# Minibinder variants against a Selenomonas ruminantium FCP1 homology domain-containing protein

The target was an FCP1 homology domain-containing protein from Selenomonas ruminantium.

Target sequence: MKVIFLDVDGVLNSAQDGYSIRLKTDSHLKLLQYIVKETGAKIVLSSSWRIGFTPASKNLLARFKEYGLELMDCTPELSSVCRGDEIRKWLNDTECIVENFVILDDEANMAEFTEKNLVQTDTNVGLQEKEATKCIKMLNA

Starting binder sequence: MTQEELDEEVERLAAEAGGLIAELFEKSKTASEEDKESARYLIRYARDARLRAATEGQLDEFRGAIERLKEKLAQ

All structures and binding outcomes here were predicted by computation, and none came from an experiment.

## 1. R47E and D48Y

R47E and D48Y, adjacent edits in the binder's second helix, together left predicted affinity about level. R47 had formed a salt bridge with target D106 and rested against target D9 and Y19, whereas E47 found no lasting partner, as might be expected of an acid near aspartates. At binder position 48, a hydrogen bond to target S48 gave way to tyrosine packing on target I51. Binder I21 and F25 also lost their contacts. The new packing may have offset the losses, but the starting design remained the incumbent.

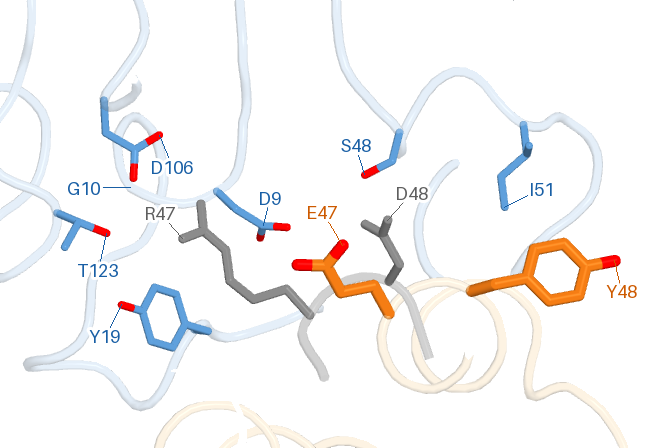
R47E and D48Y near target D9, Y19, S48, I51 and D106, with old side chains in gray, new ones in orange and target residues in blue. These views use one predicted model apiece and draw its polar contacts as dashes; the discussion ignores those that don't recur across predictions.

## 2. F25M

F25M, in the first helix, was predicted to be tolerated, with no real gain. Methionine lay against target T123 just as phenylalanine had, suggesting that this contact did not need an aromatic ring. The edit was not kept.

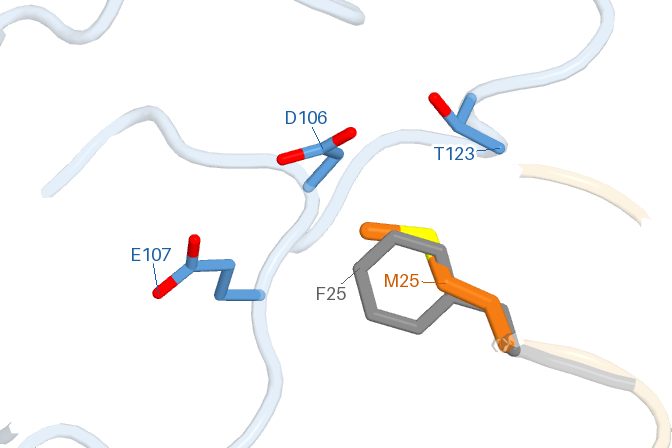
F25M beside target D106, E107 and T123, with the old binder superimposed on the new pose.

## 3. D48R

Predicted affinity fell sharply with D48R. The aspartate had hydrogen-bonded to target S48, and the arginine variant could not be placed reliably on the target. Loss of that bond seemed an incomplete explanation, since variant 1 had done without it. More plausibly, a long cation fitted poorly beside binder R44 and R47, on a face already close to target R83. The incumbent stood.

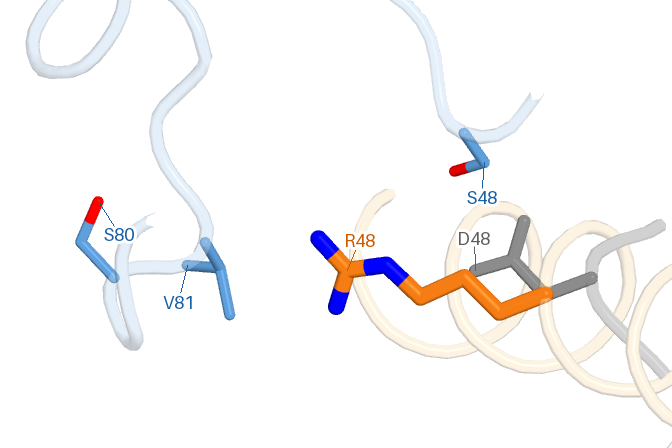
D48R with target S48, S80 and V81.

## 4. A14E, R44E and D48N

The variant carrying A14E, R44E and D48N was less likely to bind, by the model, and was dropped. In the first helix, A14 had only grazed target G18 and Y19. In the second, R44 had sat near the like charge of target R83, and D48 had bonded to target S48. Reversing the charge at 44 could in principle have relieved repulsion, but no dependable pose emerged to show this, and the loss could not be traced to one edit.

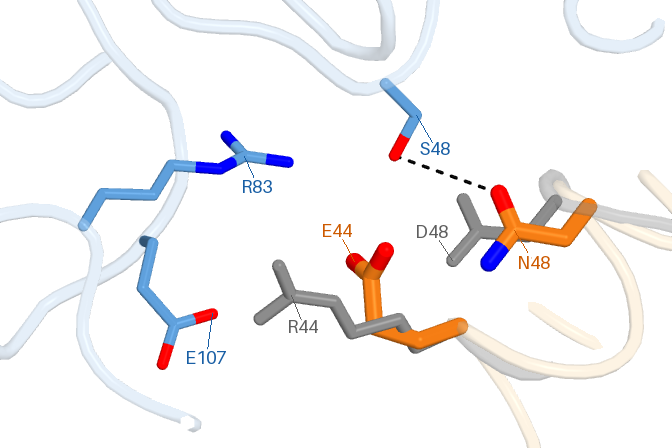
R44E and D48N near target S48, R83 and E107.

## 5. E8Q and R50Y

E8Q with R50Y was predicted to be severely damaging, and neither was retained. E8, in the first helix, had been only marginally in contact with target R22. Binder R50, in the second, had made a salt bridge with target D9, a hydrogen bond to the backbone of target Y19 and a packing contact with target I21. The variant's placement was uncertain. A rigid, uncharged ring at 50 was the likelier cause, although the edits were not tested separately.

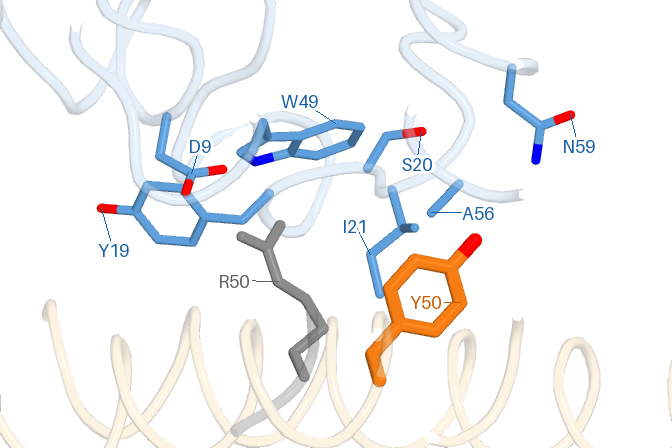
R50Y among target D9, Y19, S20, I21 and W49.

## 6. G18F

G18F made no appreciable difference to predicted binding. Where this first-helix glycine had merely brushed target A15 and Y19, phenylalanine packed against Y19 and the binder shifted. Binder Q3 reached target P55, and binder D7 met target I21 and R22, while binder E11, I21 and F25 gave up packing contacts. The ring appeared to trade one set of contacts for another, and the incumbent was unchanged.

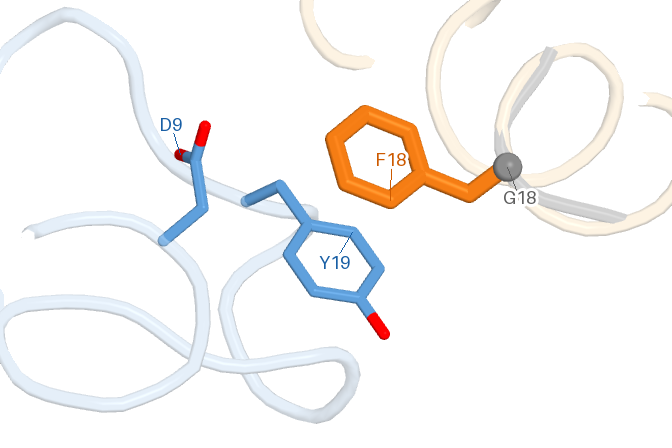
G18F beside target D9 and Y19, with the old binder superimposed on the new pose.

## 7. E11I, G18L and F25L

Three first-helix edits, E11I, G18L and F25L, were predicted to impair binding and were discarded. E11 had hydrogen-bonded to target S20 and the backbone of target I21, and had leaned on target R22. An isoleucine side chain cannot make such bonds. Because positions 18 and 25 had each accepted another hydrophobic residue, E11I was the natural suspect, but there was no trustworthy pose to support that inference.

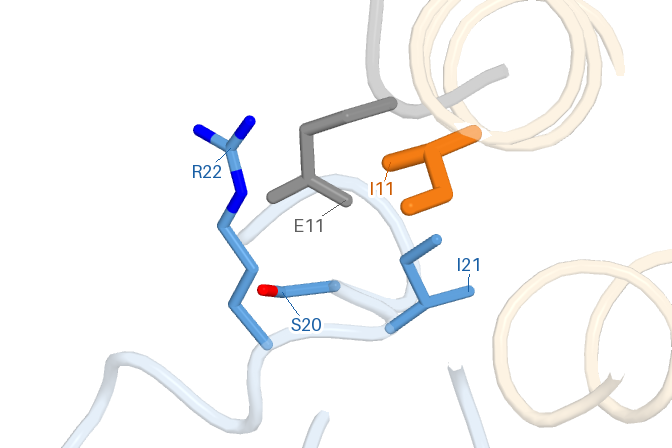
E11I near target S20, I21 and R22, with the variant overlaid on the earlier design's pose.

## 8. R47Q, D48H and R50V

R47Q, D48H and R50V, all in the second helix, were together predicted to be tolerated. The salt bridges to target D106 and D9 disappeared, Q47 and H48 made only glancing contacts, and V50 preserved the packing on target I21. The binder settled into a different pose, in which its D7 paired with target K58, its V10 moved from target I21 to P55, and its E11 exchanged hydrogen bonds for a salt bridge with target R22.

Those new pairings may have compensated, so binder R50 was evidently not indispensable in every pose. With no net gain, the edits were left behind.

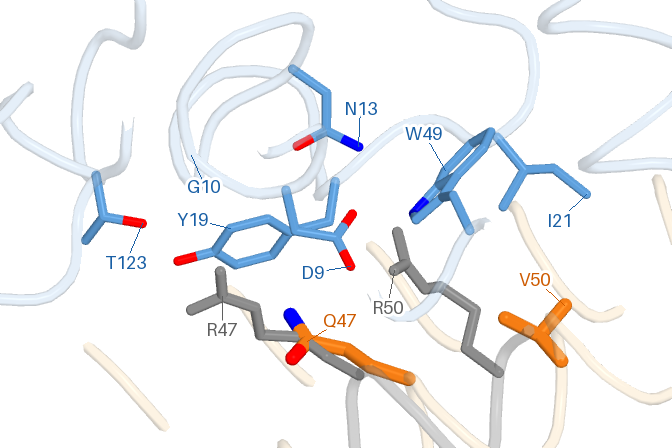
R47Q and R50V with target D9, Y19, I21 and W49.

## 9. G18F and R50E

Combining G18F with R50E made the binder far less likely to bind, by the model, and no convincing pose was found. G18F alone had been neutral, which pointed to R50E or its interplay with the ring. Glutamate would put a negative charge where arginine had paired with target D9, plausibly turning attraction into repulsion. The incumbent was kept.

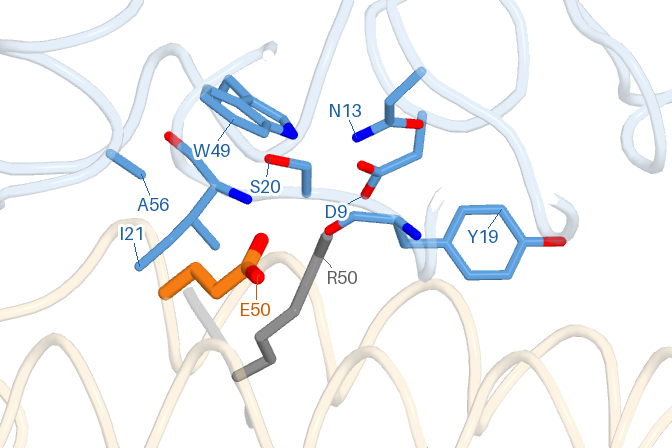
R50E near target D9, Y19, I21 and W49, with the variant overlaid on the earlier design's pose.

## 10. A14P, I21N and D48K

With A14P, I21N and D48K, predicted affinity dropped steeply and the variant was set aside. Its position on the target was unresolved, and each edit carried a risk. Proline could have disrupted the first helix, asparagine replaced the binder isoleucine that had packed on target Y19, and lysine put a cation at 48, as in variant 3.

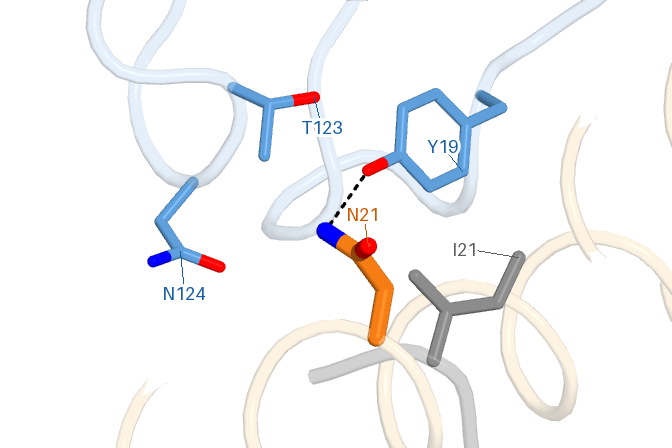
I21N beside target Y19, T123 and N124.

## 11. D7F, A22Y and L51Q

D7F, A22Y and L51Q were predicted to impair binding heavily and went no further. The first two put large rings on the first helix, where D7 had skimmed target I21 and P55, and A22 had skimmed target A15 and N124. The third placed a polar amide where second-helix leucine had packed on target S48 and W49. Either crowding or lost hydrophobic contact could have been responsible, and the model offered no firm pose to distinguish them.

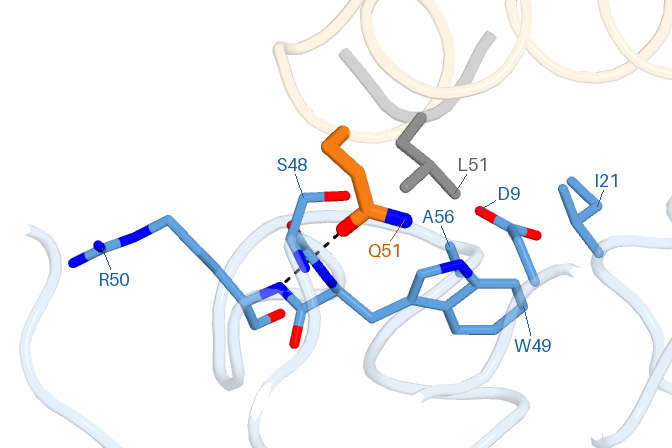
L51Q with target I21, S48, W49 and A56.

## 12. A14L, D48E and R50L

A large fall in predicted affinity followed A14L, D48E and R50L, so the starting design stayed the incumbent. Leucine added bulk near target G18 and Y19, glutamate lengthened the side chain that had bonded to target S48, and leucine at 50 removed the salt bridge to target D9. Unlike variant 8, which also had an aliphatic residue at 50, this one reached no credible alternative pose. The old contacts did not explain the difference.

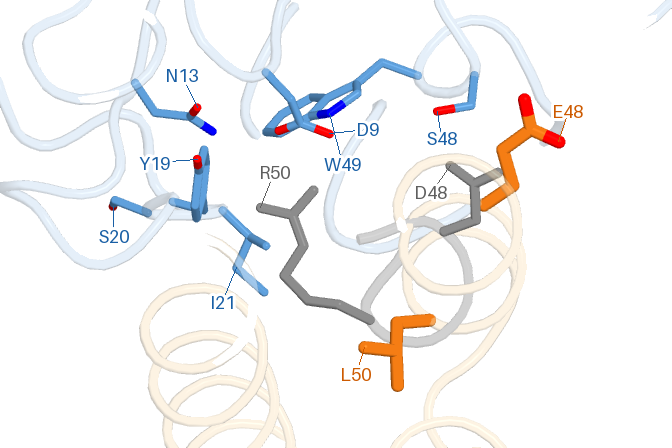
R50L and D48E near target D9, Y19, I21, S48 and W49.

## 13. D7E

D7E was predicted to improve binding, and this variant became the incumbent. The first-helix aspartate had hardly reached target I21 and P55. Glutamate formed a salt bridge with target R22, hydrogen-bonded to target N59 and packed against target R22 and P55. Since the charge was unchanged, the extra methylene probably supplied the necessary reach.

Binder E4 also paired with target R22, and the backbone of binder L51 bonded to target T54. Binder I21 and F25 lost their packing, as did binder R47 against target D9.

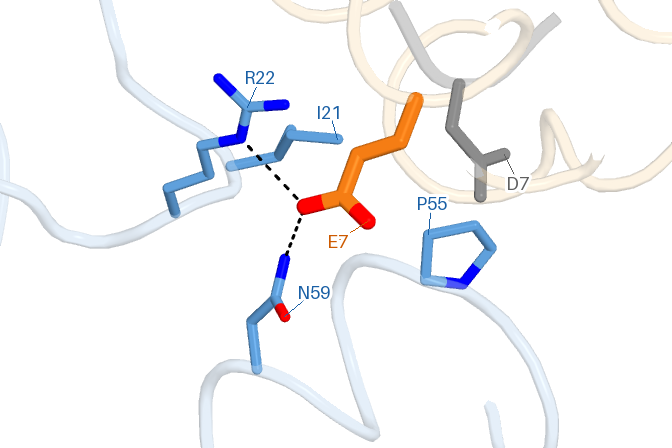
D7E with target I21, R22, P55 and N59.

## 14. E11Y, A15L and R52D

E11Y, A15L and R52D were predicted to be highly damaging relative to the new incumbent and were rejected. Tyrosine replaced the glutamate bonded to target S20 and I21. Leucine added bulk where the backbone of binder A15 had bonded to that of target G18, and aspartate reversed a second-helix charge at the fringe of target I51 and T54. No pose was well supported, though disturbance of the close fit between the first helix and the target loop was a reasonable guess.

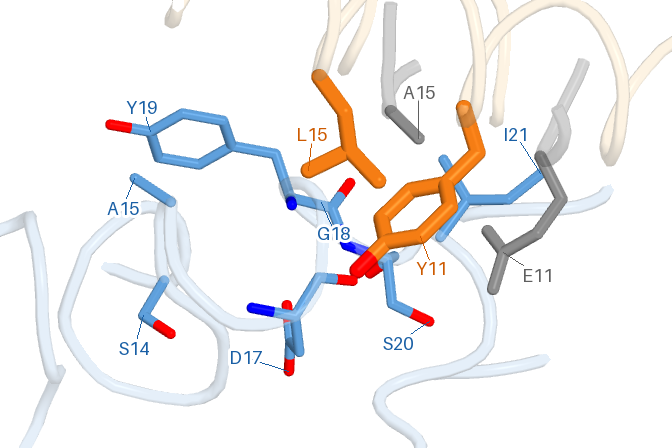
E11Y and A15L near target G18, Y19, S20 and I21, with the variant overlaid on the earlier design's pose.

## 15. F25M, L51M and A54F

Predicted affinity rose with F25M, L51M and A54F, and all three were carried forward. M51 retained the leucine's contacts with target S48 and W49 and extended them to target I51 and A56. In the loop after the second helix, F54 packed on target T54 and P55, which alanine had scarcely touched. M25 met target E107, whereas the incumbent's F25 had lacked a stable partner.

Elsewhere, binder R40 reached target V81, and binder R44 approached the like charge of target R50. Binder E4 lost its salt bridge, and binder R50 its bond to the target backbone. As F25M had been neutral on the starting design, fuller packing at 51 and 54 was the likeliest source of the gain, but neither edit was isolated.

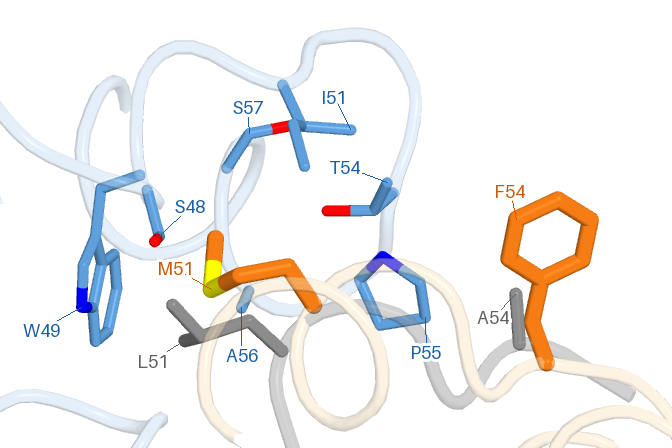
L51M and A54F against target S48, W49, I51, T54, P55 and A56.

## 16. A14S and L42N

A14S and L42N were predicted to be advantageous, and both joined the incumbent. Serine turned a faint contact with the target loop into a hydrogen bond to the backbone of target Y19, adding a hydroxyl with little extra bulk. Position 42, in the second helix, had no persistent target contact before or after. Binder E4 regained its salt bridge with target R22, while the backbone bond from binder M51 to target T54 lapsed. The serine offered the more direct explanation, though an indirect effect of N42 remained possible.

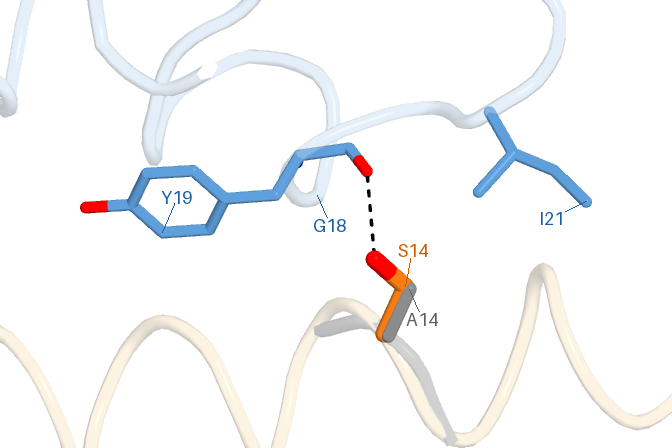
A14S beside target G18, Y19 and I21.

## 17. S28A, R40E and Q58N

The variant with S28A, R40E and Q58N was more likely to bind, by the model, and replaced the incumbent. In the second helix, R40 had rested on target V81, whereas E40 packed against target N109 and hydrogen-bonded to it. Positions 28 and 58, in the first and third helices, stayed free of lasting target contacts.

Binder R47 recovered its packing on target D9, and binder F54 reached target A56. Binder E4 and E11 lost contacts with target R22, as did binder R50 with target I21. The bond to N109 was a plausible contributor, but the gain belonged to the edits as a group.

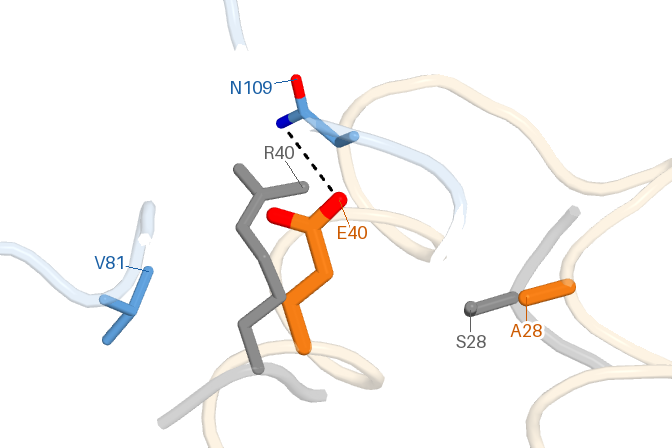
R40E and S28A, shown with target V81 and N109.

## The resulting design and what the predictions favored

Variant 17 was the best design overall, carrying D7E, A14S, F25M, S28A, R40E, L42N, L51M, A54F and Q58N. Its interface was modelled with confidence, and its predicted binding was far stronger than that of the starting design.

Final binder sequence: MTQEELEEEVERLSAEAGGLIAELMEKAKTASEEDKESAEYNIRYARDARMRAFTEGNLDEFRGAIERLKEKLAQ

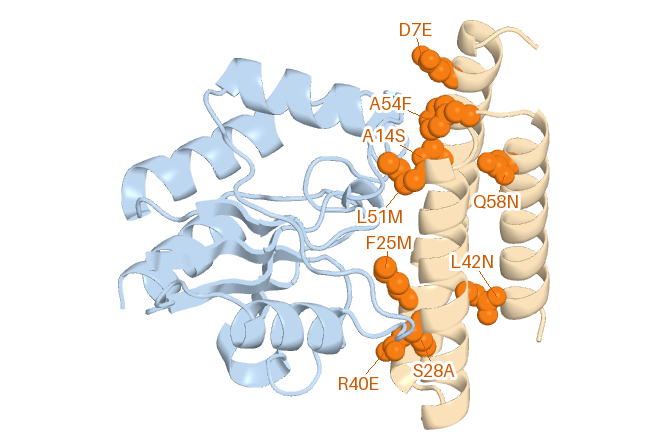
The final complex, with the target in pale blue, the binder in pale orange and side chains that differ from the start as orange spheres.

Along target residues 18 to 22, the predictions favored a close-fitting first helix with hydrogen-bonding and acidic side chains. Binder E11 bonded to target S20 and I21, while small residues at 14 and 15 met the target backbone and V10 packed on target I21. Glutamate at 7 was the only edit to improve predicted binding alone, although in the final pose it kept just its contact with target P55, and binder E8 and E11 paired with target R22.

The second helix was favored with arginines facing the target's acids: binder R47 with D9, D106 and E107, and binder R50 with D9. Binder E40, Y41 and R44 extended this face to target N109, V81 and E86. Beyond it, the preferred designs had large hydrophobic residues, M51 and F54, covering target W49, I51, P55 and A56. Binder positions 18 and 25 were more permissive.

The predictions argued most clearly against arginine at binder position 48 and glutamate at 50. Evidence from combined edits also counted against lysine at 48, tyrosine at 50, hydrophobic replacements for E11, bulk or proline at 14, bulk at 15 and a polar residue at 51.